User: The target is the iron-sulfur cluster insertion protein ErpA from Clostridiaceae: MDFIKISDLAYDEFKKFLTENKITYPAIRIYLEGMSCHGPCFNISADSKTENDLIQRVKDIDFIVNKDLFIQFSGFIFLCGSENGLGGFTIEPVFKPDIPSNCGSCHGCEN

The starting design is a 76-residue minibinder: SRRLRVPFTFDLERDGEPTDDTELYVAAIAITRRLLAEAARGNRERAYRRAFERAERRIRRELGVRITFRYRFVRN

The predicted pose of the binder on its target:
């Protein structure tokens, strides 16, 4: 069992992206960028594993995630643009806690 | 609403030493989430405490690791 779910299509598209941007050797960290009314927002960065991380190798890419973040969301689904219909990569949590209809105190993860 | 939320985390030890073995963490959370889902039906702190205790015993038995939970109860 793995903490990231990624299709061969999404992997190939992501690998191409890394190659085109000359990102050759980093591990790829999944991190929580913020919370929105639509749920958590995740992003990626080049980083190195620490003792507080879990690591998973998918073919030629190492993915890392903080242990507490994994425990909070139980895993991550990595999608490419053709899979999500949005024109870019997205990451969704496996576990989505119920959110009451009170959205008045949402914190944006927007730019 | 009076629904309990139970944020939690844990650490694993194998043979008395901390471990960051991904497969153990993935298996441990799967067991824990299943038992917590059963406890959620009752929406009571006691049911959640028993679920964490059952998760600890099951993880020790099935995975051979010691798990130390840290959790708190939050009401909305």
């Amino acid at each position: 069992m793995d903490f990231i779910k990624i299709s061969d299509l999404a992997y190939d598209e992501f690998k191409k992206f890394l190659t085109e941007n000359k990102i050759t050797y980093p591990a790829i960290r999944i991190y929580l960028e913020g919370m929105s009314c639509h749920g958590p927002c995740f992003n990626i960065s080049a980083d190195s594993k620490t003792e507080n991380d879990l690591i998973q190798r998918v073919k030629d890419i190492d993915f890392i995630v903080n242990k507490d973040l994994f425990i909070q969301f139980s895993g991550f689904i990595f999608l490419c643009g053709s899979e999500n219909g949005l024109g870019g990569f997205t990451i969704e949590p496996v576990f989505k806690p119920d959110i009451p209809s009170n959205c008045g105190s949402c914190h944006g993860c927007e730019n | 609403s009076r629904r309990l939320r139970v944020p939690f985390t844990f650490d694993l030890e194998r043979d008395g030493e901390p471990t960051d073995d991904t497969e153990l963490y993935v298996a441990a959370i799967a067991i824990t989430r299943r038992l917590l889902a059963e406890a959620a039906r009752g929406n009571r702190e006691r049911a959640y405490r028993r679920a964490f205790e059952r998760a600890e015993r099951r993880i020790r038995r099935e995975l051979g690791v010691r798990i130390t939970f840290r959790y708190r109860f939050v009401r909305n």

Where do they meet?

Reply: The site centres on a target helix carrying Lys67, Asp68, Phe70, Ile71 and Gln72, along with a nearby strand, loops and the N-terminus. The binder covers it with its first helix, including Thr22, Tyr25, Val26, Ile29 and Arg33, and its first strand, including Phe8, Thr9 and Phe10. All structures and changes in binding described here are computed, not measured.

User: With I29L, would the binder hold the target more firmly?

Reply: No, far less firmly, by prediction. The binder's Ile29 rests against the target's Phe70 and Ile71, and with leucine no reliable complex emerges. Leucine is equally hydrophobic but branches farther from the backbone, so shape probably matters here.

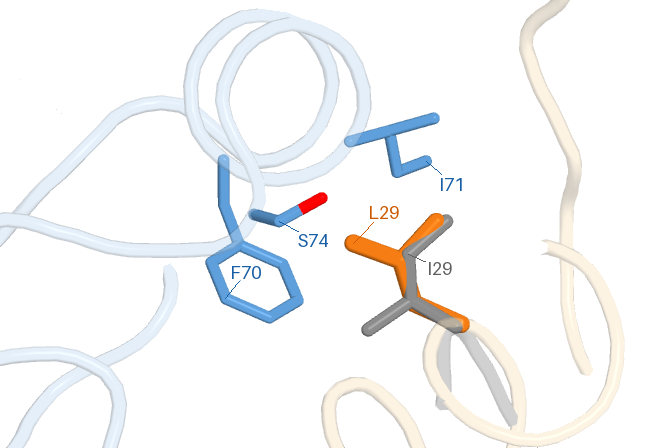
I29L overlaid on the earlier pose near target Phe70, Ile71 and Ser74, with the old side chain gray, the new one orange and target residues blue. The close-ups each come from a single predicted structure, whose polar contacts are dashed; some don't hold up in repeat predictions, and the text doesn't count them.

User: How is binding affected by V26I?

Reply: Probably negatively, though the prediction is uncertain. Both side chains lie against the target's Met1, Asp2 and Phe70, so the contacts don't explain a loss. The starting sequence remains the working design.

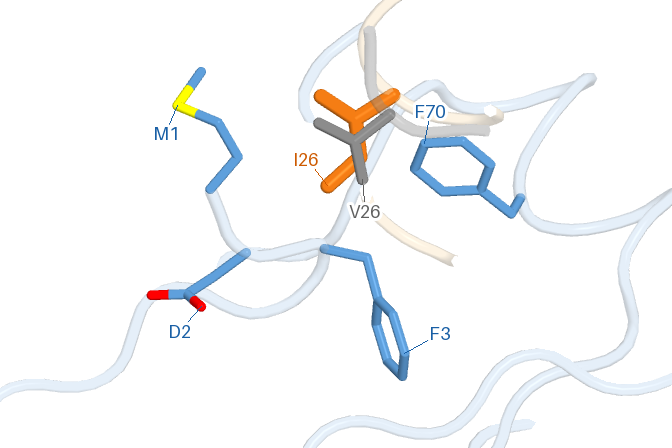
V26I beside target Met1, Asp2, Phe3 and Phe70.

User: How does the T9Y+R33H+N76V variant compare with the working design?

Reply: It is predicted to bind far more weakly, with no dependable placement. The binder's Thr9 normally hydrogen-bonds to the target's Asp68. Its Arg33 hydrogen-bonds to target Ser74 and the backbone of Ile71 and Gln72, and leans on Phe95. Binder Asn76 has no steady contact. The first two substitutions are likelier culprits, but their effects can't be separated.

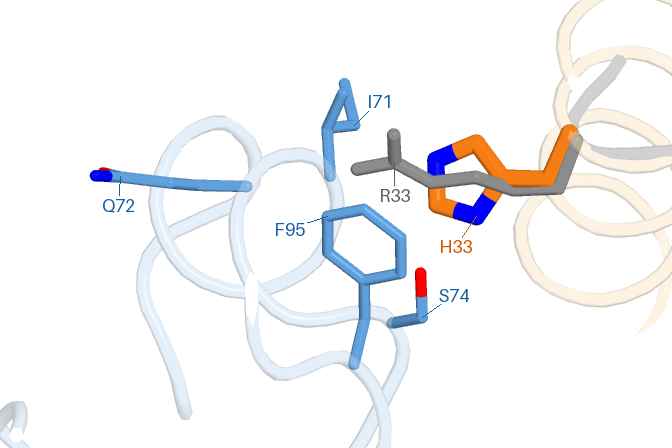
R33H overlaid on the earlier pose near target Ile71, Gln72, Ser74 and Phe95.

User: Is T9M likely to gain or lose affinity?

Reply: It is predicted to lose a great deal, and the binder finds no convincing position. Methionine lacks the hydroxyl that Thr9 offers the target's Asp68, which suggests that this hydrogen bond helps anchor the strand.

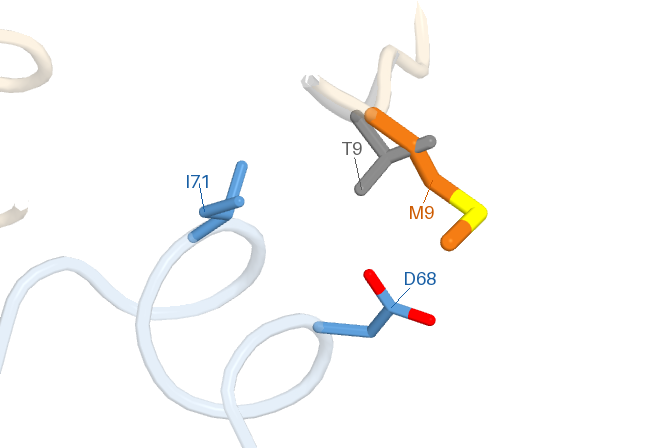
T9M overlaid on the earlier pose near target Asp68 and Ile71.

User: What consequence does T22L have for binding?

Reply: Predicted binding becomes weaker. The binder's Thr22 touches the target's Phe3 and hydrogen-bonds to the backbone of Ile55. Leucine keeps Phe3 and reaches Asp2 and Phe70, while binder Glu23 gains contact with target Met1. The extra packing apparently cannot repay the lost hydrogen bond.

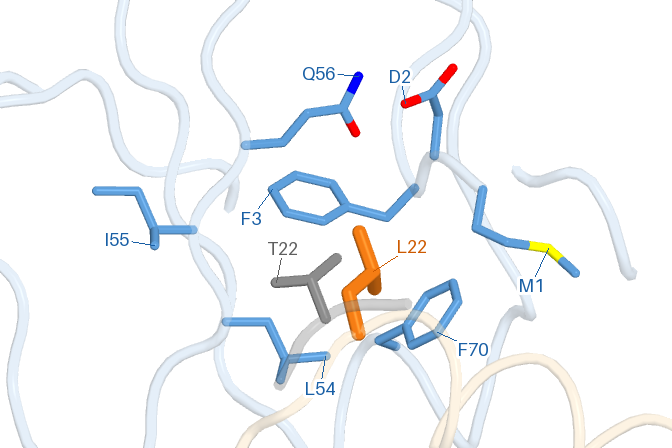
T22L among target Asp2, Phe3, Ile55 and Phe70.

User: Would R33V give a firmer hold?

Reply: No, the predicted hold is much looser, and the docking becomes unreliable. Valine has neither the reach nor the hydrogen-bond donors that let Arg33 engage the target's Ile71, Gln72 and Ser74. Arginine's positive charge may also suit the exposed backbone carbonyls at the end of that helix.

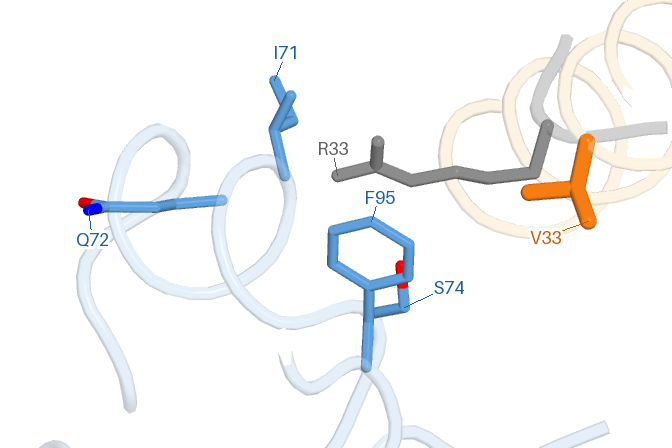
R33V overlaid on the earlier pose near target Ile71, Gln72, Ser74 and Phe95.

User: How does F8W+I29V+A30S affect binding?

Reply: Very negatively in the prediction, which yields no trustworthy complex. The binder's Phe8 and Ile29 both meet the target's Ile71, while its Ala30 has no lasting contact. Enlarging one side chain and shrinking the other could spoil that fit, but no single substitution can be blamed.

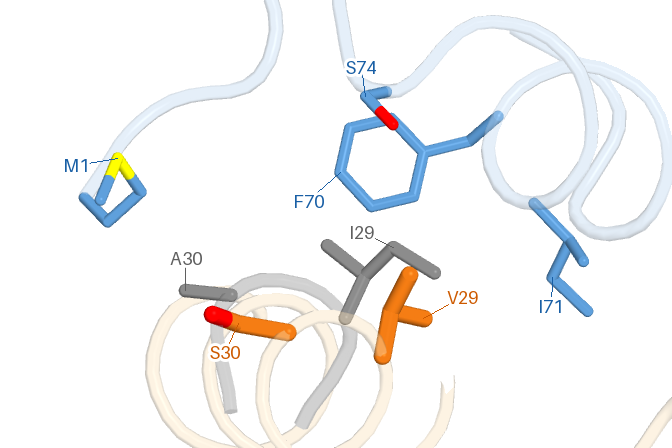
I29V and A30S near target Met1, Phe70, Ile71 and Ser74.

User: How does T9V+I29M+R33H bind relative to the working design?

Reply: Far more weakly, as modelled, with no settled arrangement. It removes the hydroxyl facing the target's Asp68, reshapes the side chain against Phe70 and Ile71, and shortens the one reaching Ser74. Each position has already proved sensitive on its own.

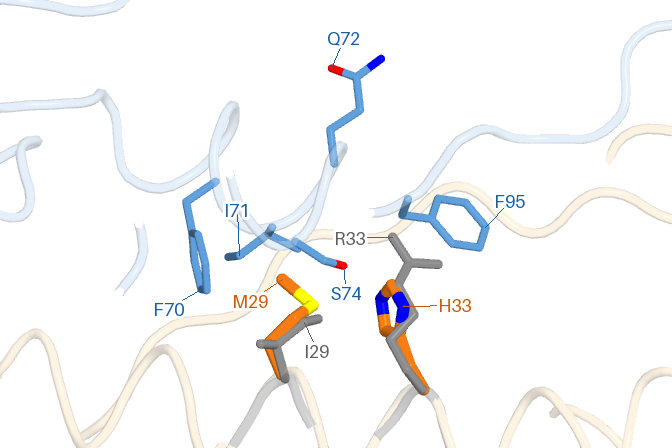
R33H and I29M overlaid on the earlier pose near target Phe70, Ile71, Gln72, Ser74 and Phe95.

User: Should R3H+I29V gain or lose affinity?

Reply: It is predicted to gain a great deal, and it becomes the working design. The binder's Arg3 only grazes the target's Asp98, whereas His3 hydrogen-bonds to it. Val29 keeps the contacts with target Phe70 and Ile71 and adds Ser74, perhaps because a smaller side chain lets the helix sit closer. Either substitution could be responsible, but valine is evidently compatible with this site, despite its earlier showing with F8W+A30S.

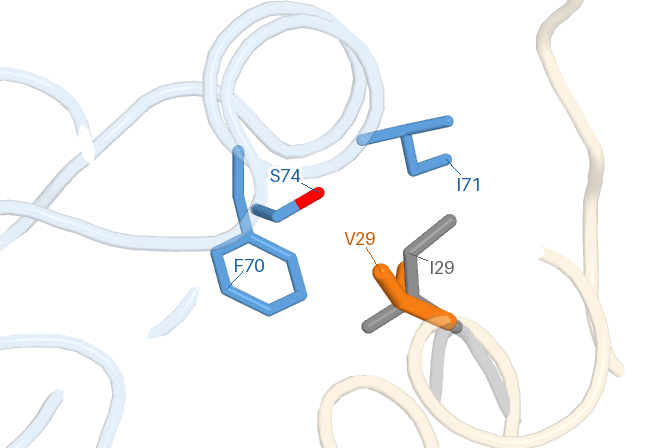
I29V against target Phe70, Ile71 and Ser74.

User: What does D20G do to binding?

Reply: Predicted binding becomes much weaker. The binder's loop residue Asp20 forms a salt bridge with the target's Lys49, while glycine merely brushes Leu54 and Lys67. Binder Thr22 picks up target Leu54, but binder Val26 loses a contact it now has with Phe3. Without a side chain here, the loop may loosen and shift the adjoining helix.

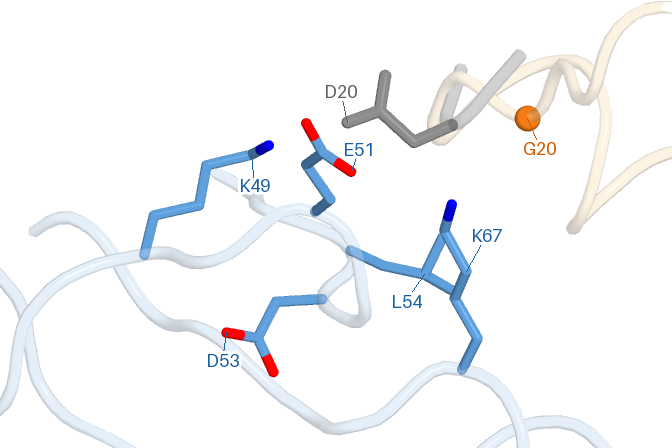
D20G near target Lys49, Leu54 and Lys67.

User: Would V26I+V29N+R44S make the binder hold on more firmly?

Reply: Yes, the prediction is firmer, and all three substitutions enter the working design. Binder Asn29 gives up the target's Ile71, stays against Phe70 and turns the Ser74 contact into a hydrogen bond. Ile26 meets target Met1, Asp2, Phe3 and Phe70, just as valine does, and position 44 has no steady contact either way. Since V26I alone was probably unfavorable earlier, the new hydrogen bond is a plausible cause, though it isn't isolated.

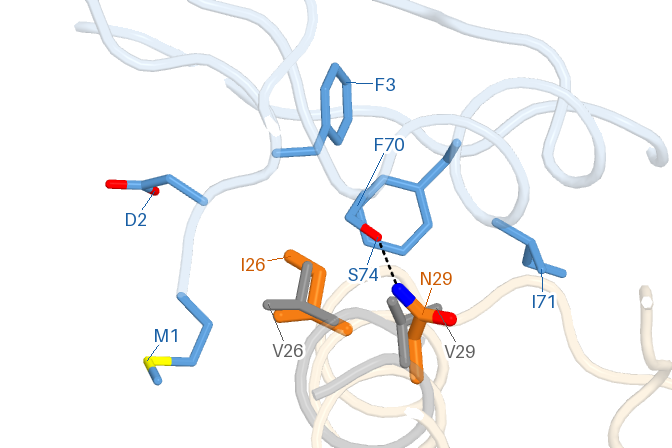
V26I and V29N beside target Met1, Asp2, Phe3, Phe70, Ile71 and Ser74.

User: How is binding affected by I67V?

Reply: It isn't, really, according to the prediction. This position in the binder's second strand makes no sustained target contact with either side chain. The working design keeps isoleucine.

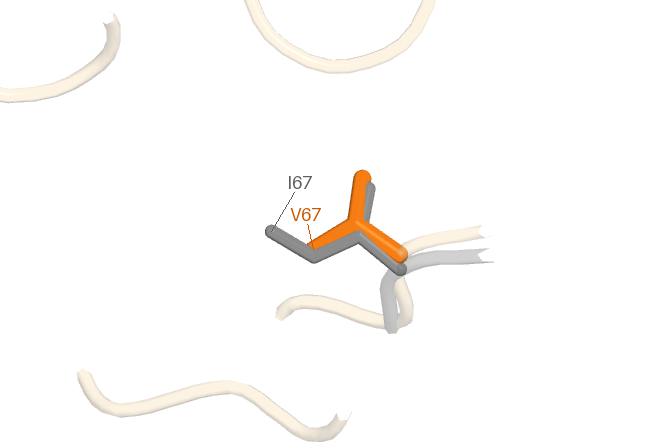
I67V, with no target residue close enough to draw.

User: How does R5I+F10Y compare with the working design?

Reply: It is expected to bind far more weakly, and its placement is unresolved. The binder's Arg5 only skims the target's Asp98, while its Phe10 sits against Ile71. Tyrosine may push a hydroxyl into nonpolar surroundings, though R5I could also contribute.

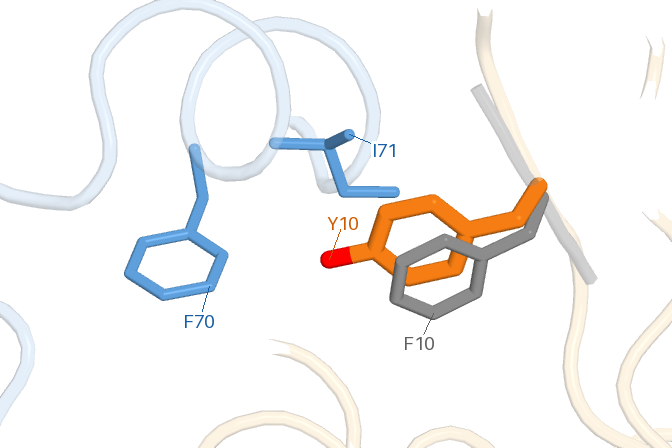
F10Y overlaid on the earlier pose near target Phe70 and Ile71.

User: Is F10L+D11E+D20Y likely to gain or lose affinity?

Reply: A large loss is predicted, with no credible complex. It removes the aromatic ring against the target's Ile71, lengthens binder Asp11, which forms a salt bridge with target Lys67, and replaces the acid facing Lys49 with a bulky ring. Any of these might be responsible.

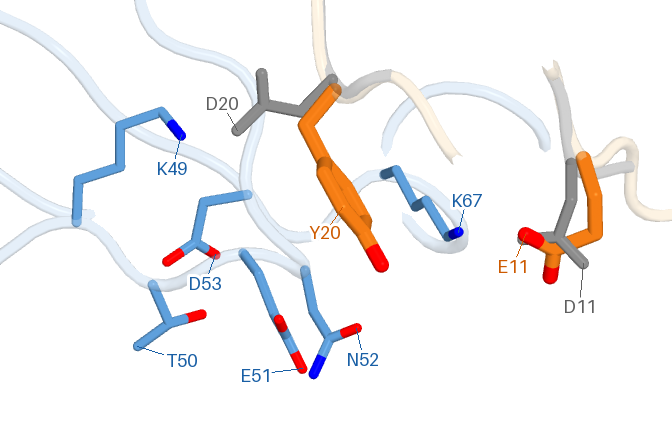
D20Y and D11E overlaid on the earlier pose near target Lys49, Asn52 and Lys67.

User: What consequence does D20T have?

Reply: Predicted binding becomes stronger, and Thr20 joins the working design. It trades the salt bridge with the target's Lys49 for contact with Asn52. The backbone of binder Phe10 gains a hydrogen bond to target Lys67, although binder Arg70 also comes near that like-charged lysine. The salt bridge is therefore dispensable. A compact side chain may support the loop in a way glycine cannot.

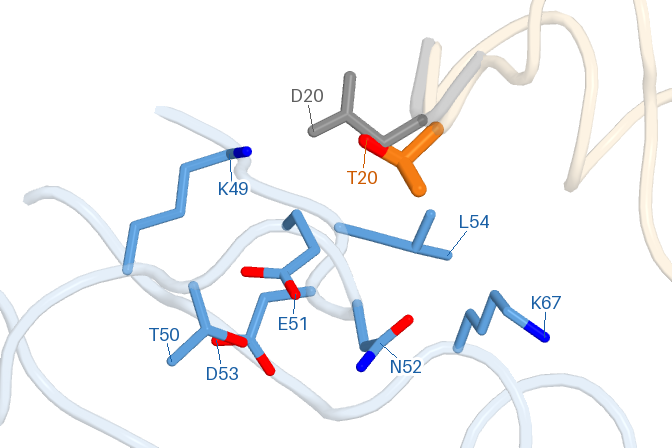
D20T near target Lys49, Asn52 and Lys67.

User: Would E23V tighten the hold?

Reply: No, it is predicted to loosen it greatly, leaving the binder's position uncertain. The binder's Glu23 has only a glancing contact with the target's Met1, which doesn't explain so large an effect. Valine might suit the binder's helix less well.

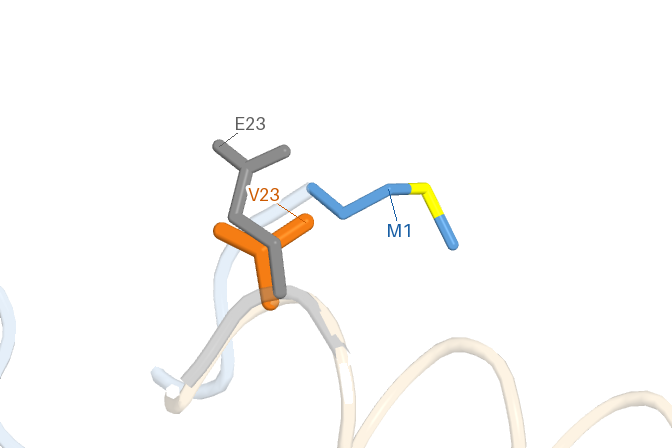
E23V overlaid on the earlier pose near target Met1.

User: How does E23D+Y25W+I26M affect binding?

Reply: Very negatively, as computed, and no reliable docking appears. The binder's Tyr25 lies across the target's Leu54, Lys67 and Ile71, and its Ile26 fits against the N-terminal residues and Phe70. Bulkier or longer replacements may crowd these surfaces, and the sensitive Glu23 changes too, so the cause stays open.

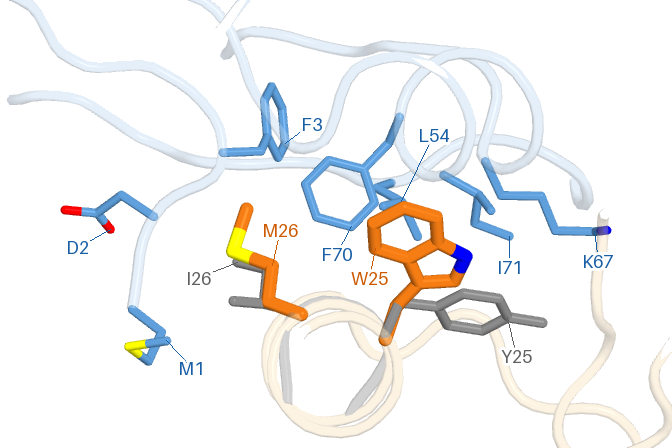
I26M and Y25W overlaid on the earlier pose near target Met1, Phe3, Leu54, Lys67, Phe70 and Ile71.

User: How does F8L+N29Q bind compared with the working design?

Reply: Far more weakly, by prediction, with no well-defined complex. Leucine removes the binder's Phe8 ring from the target's Ile71. Glutamine keeps the amide of Asn29 but extends it, possibly overshooting target Ser74. Their separate effects are unknown.

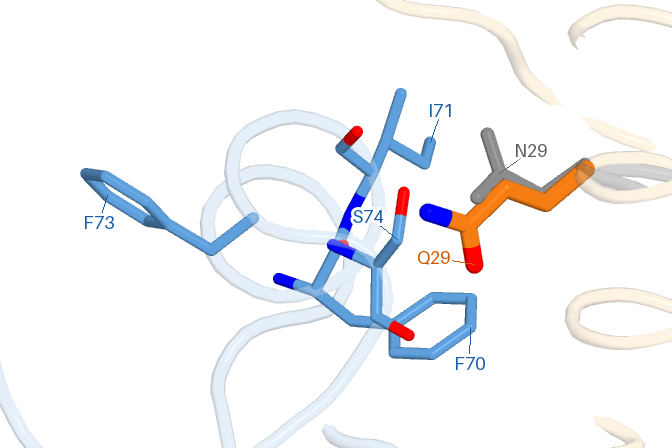
N29Q overlaid on the earlier pose near target Phe70, Ile71 and Ser74.

User: Which design is best overall?

Reply: The one carrying R3H+D20T+V26I+I29N+R44S relative to the start: SRHLRVPFTFDLERDGEPTTDTELYIAANAITRRLLAEAARGNSERAYRRAFERAERRIRRELGVRITFRYRFVRN

It is predicted to bind far better than the starting design, with a confidently modelled interface.

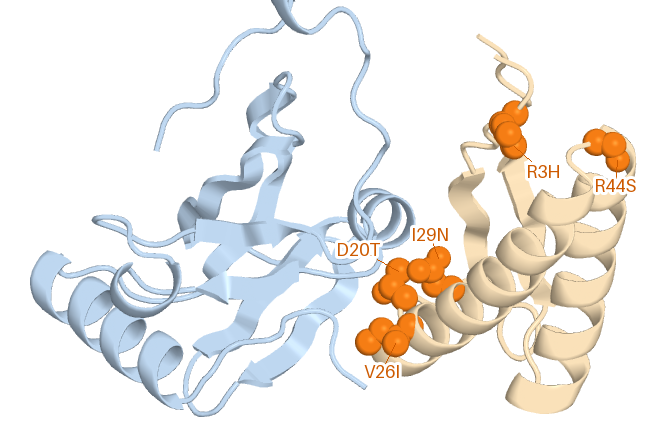
The whole final complex, with the target pale blue, the binder pale orange and side chains that differ from the start as orange spheres.

User: What does this target want from a binder?

Reply: The predictions favor close-fitting cover over the target's Phe70 and Ile71, ringed by well-placed hydrogen bonds. The binder's Phe8, Phe10 and Tyr25 supply aromatic rings around Ile71, and isoleucine or valine at binder position 26 covers Phe70 and the target's N-terminus.

The clearest polar preferences are binder Thr9 for target Asp68, Thr22 for the Ile55 backbone, and the long Arg33 for Ser74 and the end of the target helix. Binder Asp11 pairs with target Lys67. Compact side chains appear best at binder positions 20 and 29, with threonine against target Asn52 and asparagine bonding to Ser74. Binder His3 arrives with a large predicted gain, but its bond to Asp98 is not among the final contacts.

The predictions argue against nonpolar replacements at binder positions 9, 22 and 33, glycine at 20, valine at 23 and leucine at 29. Longer side chains at 29 and altered aromatic rings also fare badly, though only in combinations, so those warnings are less certain.